# Substitutions in a minibinder against an AraC family regulator

The target sequence comes from an AraC family transcriptional regulator of Eubacteriales: MSLNFAHPRDPVHRQRVLDGESTIDRYLSHQFKTYTGMPLIQFIIKKRLTAARNMIRSGMPAMDACMLCGFNDYSNFHKAFKKEFGKSPKEFRKI

The starting minibinder was 89 residues long: MSKPFKKFVKKMNAVVDEGVKEGKSKREALEEMKEIIEDFFEKNPEYKREAREILKNPEFPAKTQEAREARKMLKVIKLNISLIEDVLP

Computed backbone of the complex, before any changes:
């Protein structure tokens, strides 16, 4: 883990880069960004849930993992976690 | 979690959410993270010391609350760098 907080040379995933060069391309890019915004929010949530699961598997209490990964409400975290992984957070601890 | 550390965690996790909402670049988001971290270390130098020790010796036992929270801080930083790299332009 690096304390150098800026790695501008790190690889960038270009799936979200809009390549529109024409008026039609810009229109399609705008529609994609609007739709992608909804999946993007879900992508962020799933990545946070995955990080929380890994922390819980390593022995971290589920409440701590919930807060560290950006969830404000344990009840909502519990529901989202169970929906994503099929089991409650506590069922993943020390597998 | 201590009150200062809870506030730090909330600020760190908000960077990506606000960056997406406001259309920020990954460079802008990383700079905001850097400012949050620097401000936290300035106000809480014991956490800076503990984070430095963890990087020197990752297997060093975390026996104080500050050492345990410093390990959690590094996990929060790592998560948010990964999110920034994945989701911001």
């Amino acid at each position: 883990m690096s304390l150098n907080f800026a790695h501008p040379r790190d690889p960038v995933h270009r799936q979200r880069v809009l390549d529109g060069e024409s008026t039609i391309d810009r229109y399609l890019s705008h529609q994609f960004k609007t739709y992608t915004g909804m999946p993007l929010i879900q992508f962020i949530i799933k990545k946070r849930l995955t990080a929380a699961r890994n922390m819980i598997r390593s022995g971290m209490p589920a409440m701590d993992a919930c807060m560290l990964c950006g969830f404000n409400d344990y009840s909502n975290f519990h529901k989202a976690f169970k929906k994503e992984f099929g089991k409650s957070p506590k069922e993943f601890r020390k597998i | 979690m201590s009150k200062p550390f809870k506030k730090f965690v909330k600020k760190m996790n908000a960077v990506v959410d606000e960056g997406v909402k406001e259309g920020k670049s990954k460079r802008e988001a990383l700079e905001e993270m850097k400012e949050i971290i620097e401000d936290f270390f300035e106000k809480n130098p014991e956490y800076k010391r503990e984070a430095r020790e963890i990087l020197k010796n990752p297997e060093f036992p975390a026996k104080t609350q500050e050492a345990r929270e410093a390990r959690k801080m590094l996990k929060v930083i790592k998560l948010n760098i990964s999110l920034i790299e994945d989701v911001l332009p």

The site was a mostly helical surface of the target, with hydrophobic side chains from Leu40 to Leu68 interspersed with the charges of Lys47, Arg48 and Asp64. The binder met it mainly with helices 1 and 4. Every structure and binding outcome here was computed rather than measured. Each design was made from, and compared with, the best so far, called the baseline.

## Design 1: V76Y

The model predicted that V76Y would severely impair binding. The binder's Val76, on helix 4, had rested against the target's Leu68, and with tyrosine there no reliable complex emerged. Binder residues 5, 9 and 72 also surrounded that leucine, probably leaving too little room for an aromatic ring.

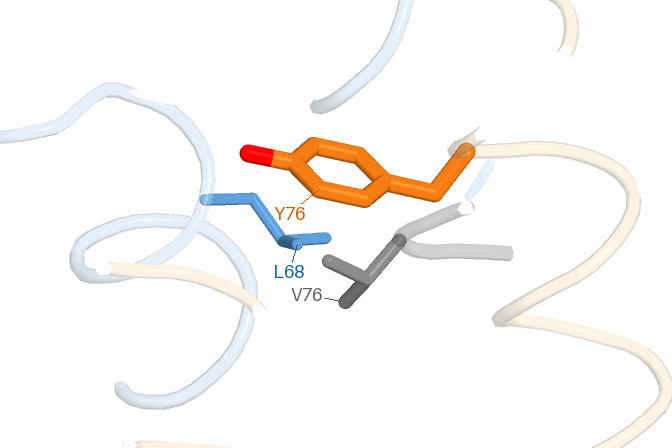
V76Y beside the target's Leu68, with the old side chain gray, the new one orange and target residues blue. Dashes in these pictures mark polar contacts in a single prediction; the text goes by what most predictions agree on, which may be fewer bonds.

## Design 2: K72A+K78L+L83Q

K72A+K78L+L83Q was computed to be strongly destabilizing for binding, and its placement was uncertain. On binder helix 4, Lys72 had paired with the target's Asp64 and touched Leu68, while Leu83 had lain against Ile44, Lys47 and Arg48. Lys78 had no regular partner. Losing a salt bridge or making a hydrophobic contact polar could each be costly, but the three effects could not be separated.

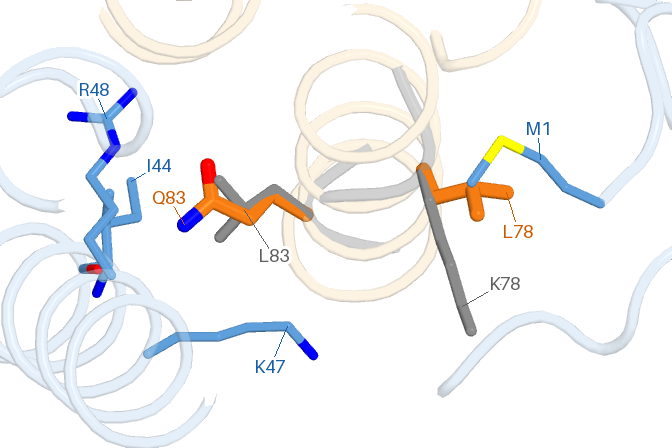
L83Q and K78L overlaid on the earlier pose, with target Met1, Ile44, Lys47 and Arg48.

## Design 3: N80E+E85K+V87D

In a word, the prediction for N80E+E85K+V87D was worse. On helix 4, the binder's Glu80 formed a salt bridge to the target's Arg48, which asparagine had only grazed, and Asp87 formed another to Lys47. Position 85 remained free.

However, Asp87 also inherited valine's hydrophobic neighbors, the target's Leu40, Phe43 and Ile44, and a carboxylate is expensive to strip of water in such company. The binder shifted, gaining some helix 1 contacts but losing its Ser82 hydrogen bond and its contact with the target's Met55. I suspect Asp87, though it was not tested alone.

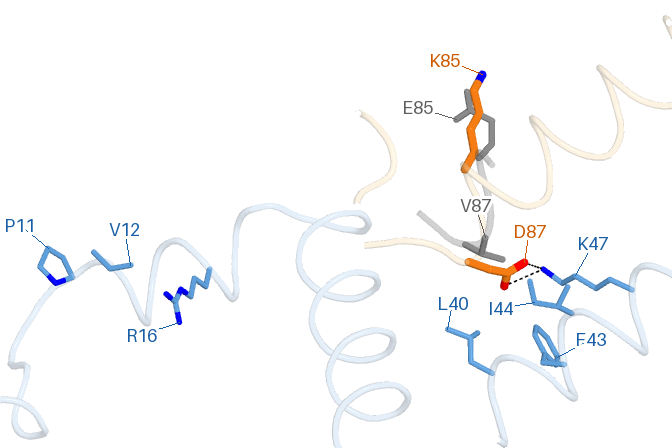
V87D and E85K, with target residues including Leu40, Phe43, Ile44 and Lys47.

## Design 4: V9A

Predicted binding after V9A was weaker than the baseline's. The binder's Val9, on helix 1, had touched the target's Leu68, and the alanine variant found no dependable pose. Removing two methyl groups probably left that leucine poorly covered.

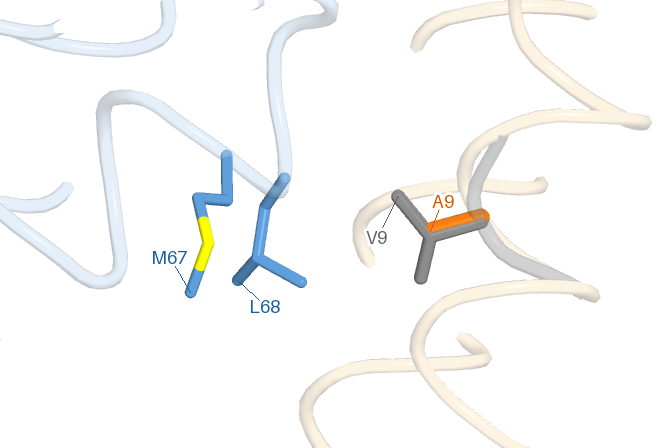
V9A overlaid on the earlier pose, with target Met67 and Leu68.

## Design 5: K75L

With K75L, the computed strength of binding grew. The binder's Lys75, on helix 4, had lain against the target's Met55 and Met60 without forming a salt bridge. After a shift in pose, leucine touched only Met55, but it plausibly suited that nonpolar surface better than a charged side chain had. This design became the baseline.

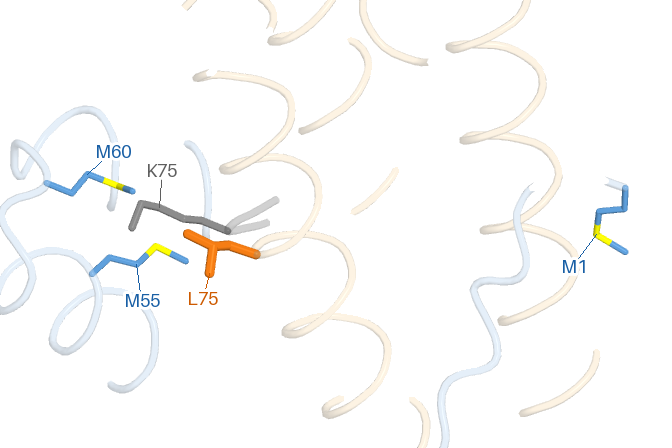
K75L with target Met1, Met55 and Met60.

## Design 6: K78Y+L83E

The K78Y+L83E variant was expected to bind far more weakly than the baseline, and the model could not place it reliably. Glutamate at binder position 83 might have reached the target's Lys47 or Arg48, but it also put a charge where leucine had covered Ile44. As in design 2, the noncontacting Lys78 changed too, so Leu83's contribution remained unresolved.

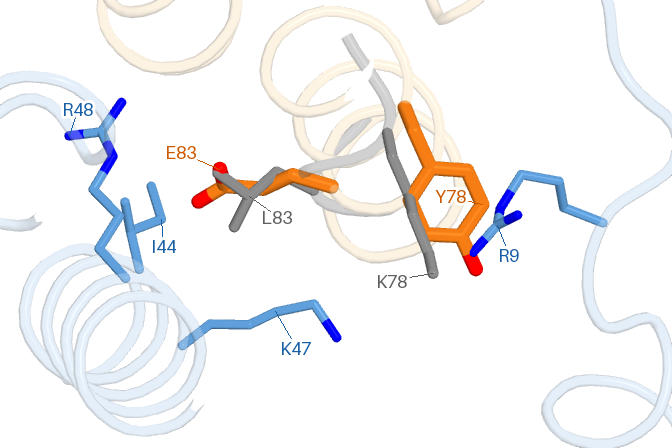
K78Y and L83E overlaid on the earlier pose, with target Arg9, Ile44, Lys47 and Arg48.

## Design 7: I54F

The model indicated impaired binding for I54F. Binder position 54, on helix 3, had no lasting contact with the target as either residue, yet the pose moved. The ring may have disturbed the binder's own packing, but the contacts offered no explanation.

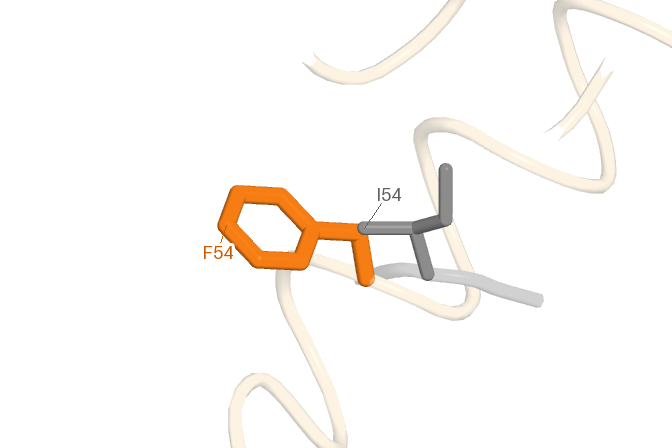
I54F, with no target residue near enough to draw.

## Design 8: K34V

K34V came out as strongly destabilizing for predicted binding, with no trustworthy pose. The binder's Lys34, on helix 2, had made no persistent target contact, so no lost interaction accounted for this. Valine's branched side chain is less suited to a helix, which is one possible cause.

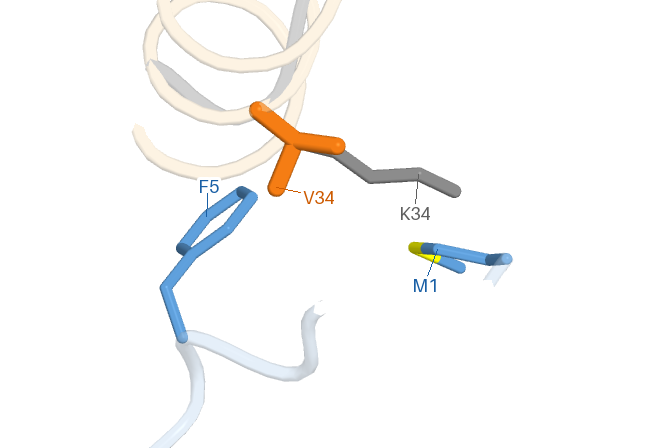
K34V overlaid on the earlier pose, with target Met1 and Phe5.

## Design 9: K78I

I would sum up the prediction for K78I as much worse. Although the binder's Lys78 had no regular target partner, isoleucine left the complex poorly defined. Leucine, tyrosine and isoleucine had now all appeared here in poorly ranked designs, suggesting that this position on helix 4 prefers a polar residue. It also meant that designs 2 and 6 could not simply be blamed on replacing Leu83.

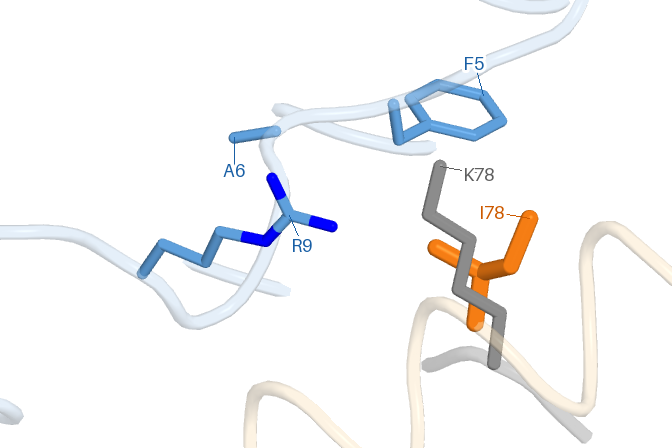
K78I with target Phe5, Ala6 and Arg9.

## Design 10: L30Y+K34E+E85K

Modelled binding after L30Y+K34E+E85K fell below the baseline's. On binder helix 2, Tyr30 gained a contact with the target's Arg14, outside the main site, while position 34 still touched nothing consistently. On helix 4, lysine lost Glu85's faint contact with the target's Arg9. The pose shifted, and these small contact changes did not identify a cause.

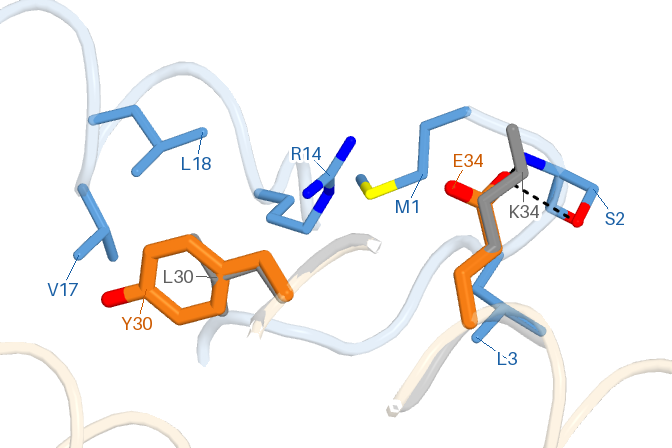
K34E and L30Y with the old binder overlaid on the new pose, and target residues including Leu3, Arg14, Val17 and Leu18.

## Design 11: K6M

For K6M, predicted binding strengthened. Both lysine and methionine at this helix 1 position lay against the target's Met67, but methionine offered similar reach without a charge, probably a better match for a nonpolar neighbor. The pose adjusted, and the binder's Met1 picked up the target's Leu68. K6M joined K75L in the baseline.

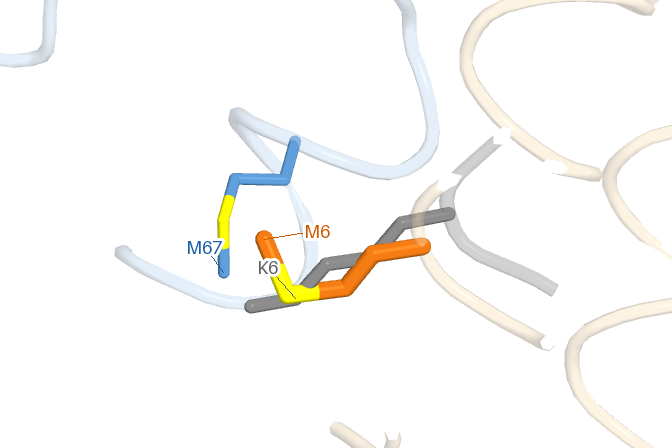
K6M beside the target's Met67.

## Design 12: D17L+E35K

The D17L+E35K variant was predicted to bind more tightly than the baseline. On helix 1, the binder's Asp17 had formed a salt bridge with the target's Arg48. Leucine instead lay against both Ile44 and Arg48, while the binder's Leu83 lost contact with that arginine. Covering hydrophobic surface may have been worth more than the ion pair, although Lys35, on helix 2 and without a target partner, could have contributed indirectly. Both substitutions were carried forward.

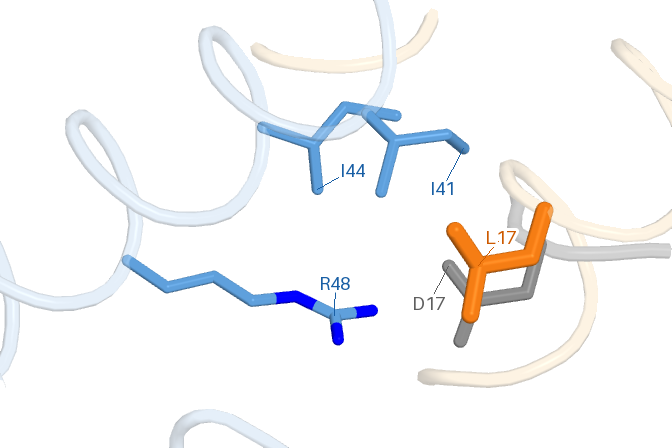
D17L with target Ile41, Ile44 and Arg48.

## Design 13: S82F

The calculation showed impaired binding for S82F. The binder's Ser82, on helix 4, had hydrogen-bonded to the target's Lys47, whereas phenylalanine could only lean against it. The pose shifted and the binder's Leu83 lost the target's Ile44, so the ring apparently cost both a polar bond and neighboring packing.

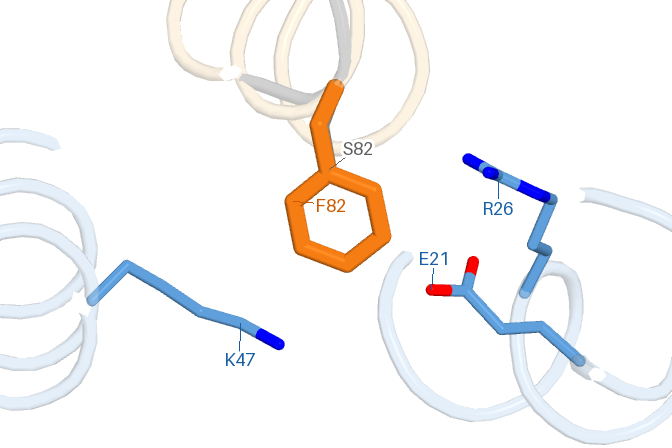
S82F with the old binder overlaid on the new pose, and target Glu21, Arg26 and Lys47.

## Design 14: V9I+V20L+E38D

V9I+V20L+E38D was computed to stabilize binding. On binder helix 1, Ile9 retained valine's contact with the target's Leu68 and added Met67. Leu20 settled against the target's Leu40, which Val20 by then only brushed. The binder's Met1 also gained the target's Asp64, while position 38, on helix 2, stayed out of contact. One extra carbon at each of positions 9 and 20 plausibly filled gaps, though neither was isolated. All three entered the baseline.

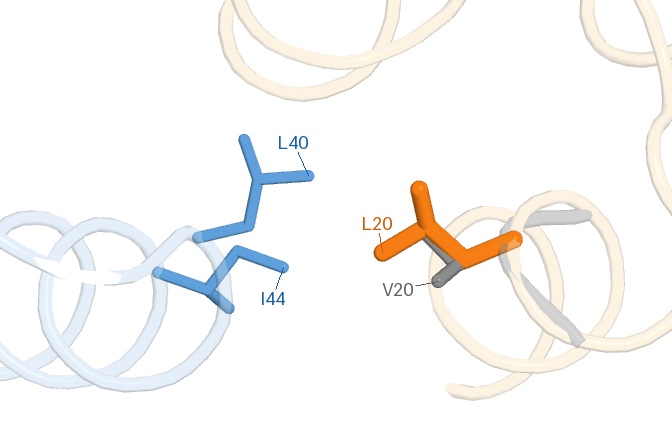
V20L with the old binder overlaid on the new pose, and target Leu40 and Ile44.

## Design 15: I54F

On this baseline, the word for I54F's predicted effect was neutral, and it was not kept. Binder position 54 again made no lasting target contact. The penalty seen in design 7 may therefore have depended on the surrounding sequence or on variation between predictions.

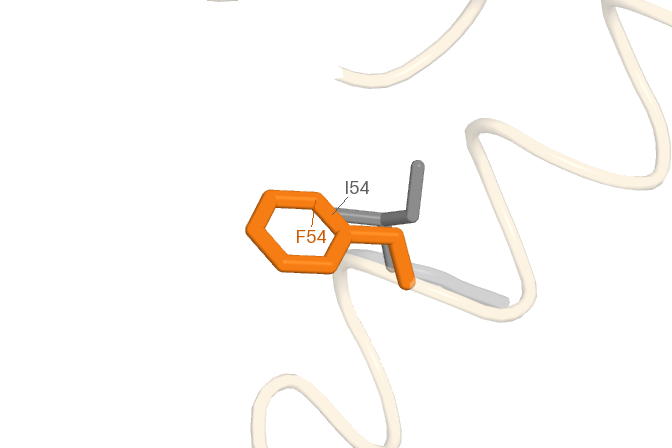
I54F with the old binder overlaid on the new pose, and no target residue near enough to draw.

## Design 16: F8W+L17D+I54F

Computed binding after F8W+L17D+I54F was poorer than the baseline's. The binder's Asp17 recovered its salt bridge with the target's Arg48 but gave up leucine's contact with Ile44. Binder Leu83 regained Arg48, while binder Phe5 lost the target's Leu68. Positions 8 and 54 had no regular target partners. Since I54F alone had been neutral, the result fitted a preference for Leu17, but Trp8 could also have disturbed helix 1.

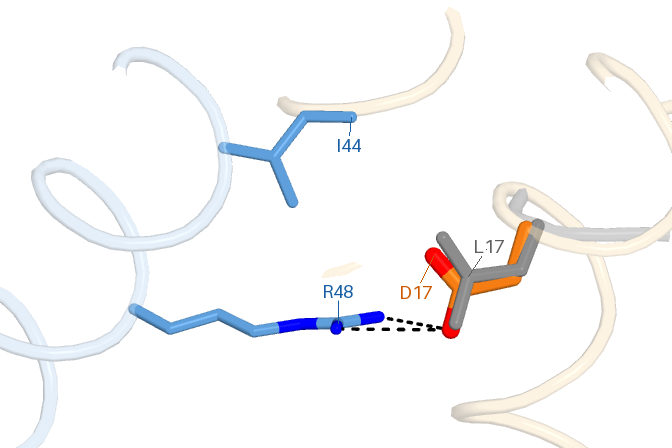
L17D with the old binder overlaid on the new pose, and target Ile44 and Arg48.

## The best design

Design 14 was best overall, carrying K6M+V9I+D17L+V20L+E35K+E38D+K75L. It was predicted to bind far better than the starting binder, with a confidently modelled interface.

Its sequence was: MSKPFMKFIKKMNAVVLEGLKEGKSKREALEEMKKIIDDFFEKNPEYKREAREILKNPEFPAKTQEAREARKMLLVIKLNISLIEDVLP

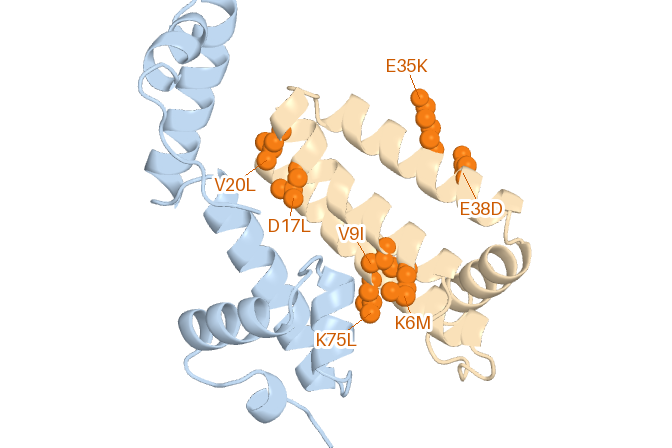
The final complex, with the target pale blue, the binder pale orange and side chains that differ from the start as orange spheres.

## What this target wants

The predictions favor closely fitted aliphatic side chains on binder helices 1 and 4. Around the target's Met67 and Leu68, that means Ile9 and a compact Val76, alongside Phe5. Leu17, Leu20, Leu83 and Val87 cover the target's Leu40, Phe43 and Ile44 patch, while Leu75 meets Met55 and Leu79 meets Ala51 and Cys69. Methionine was preferred to lysine at binder position 6, although its contact did not persist in the final model.

The favored design also retained several polar anchors: binder Asn13 hydrogen-bonded to the target's Arg48 and Leu68, Lys72 paired with Asp64, and Ser82 and Asp86 engaged Lys47. Of these, only Ser82 was tested alone.

The predictions argue against aromatic bulk at binder positions 76 and 82, shrinking position 9, and hydrophobic replacements for Lys34 or Lys78, even though those lysines lacked regular target contacts. More tentatively, they disfavor acids at positions 17, 83 and 87, where a salt bridge would come at the expense of nonpolar cover for the target's Ile44.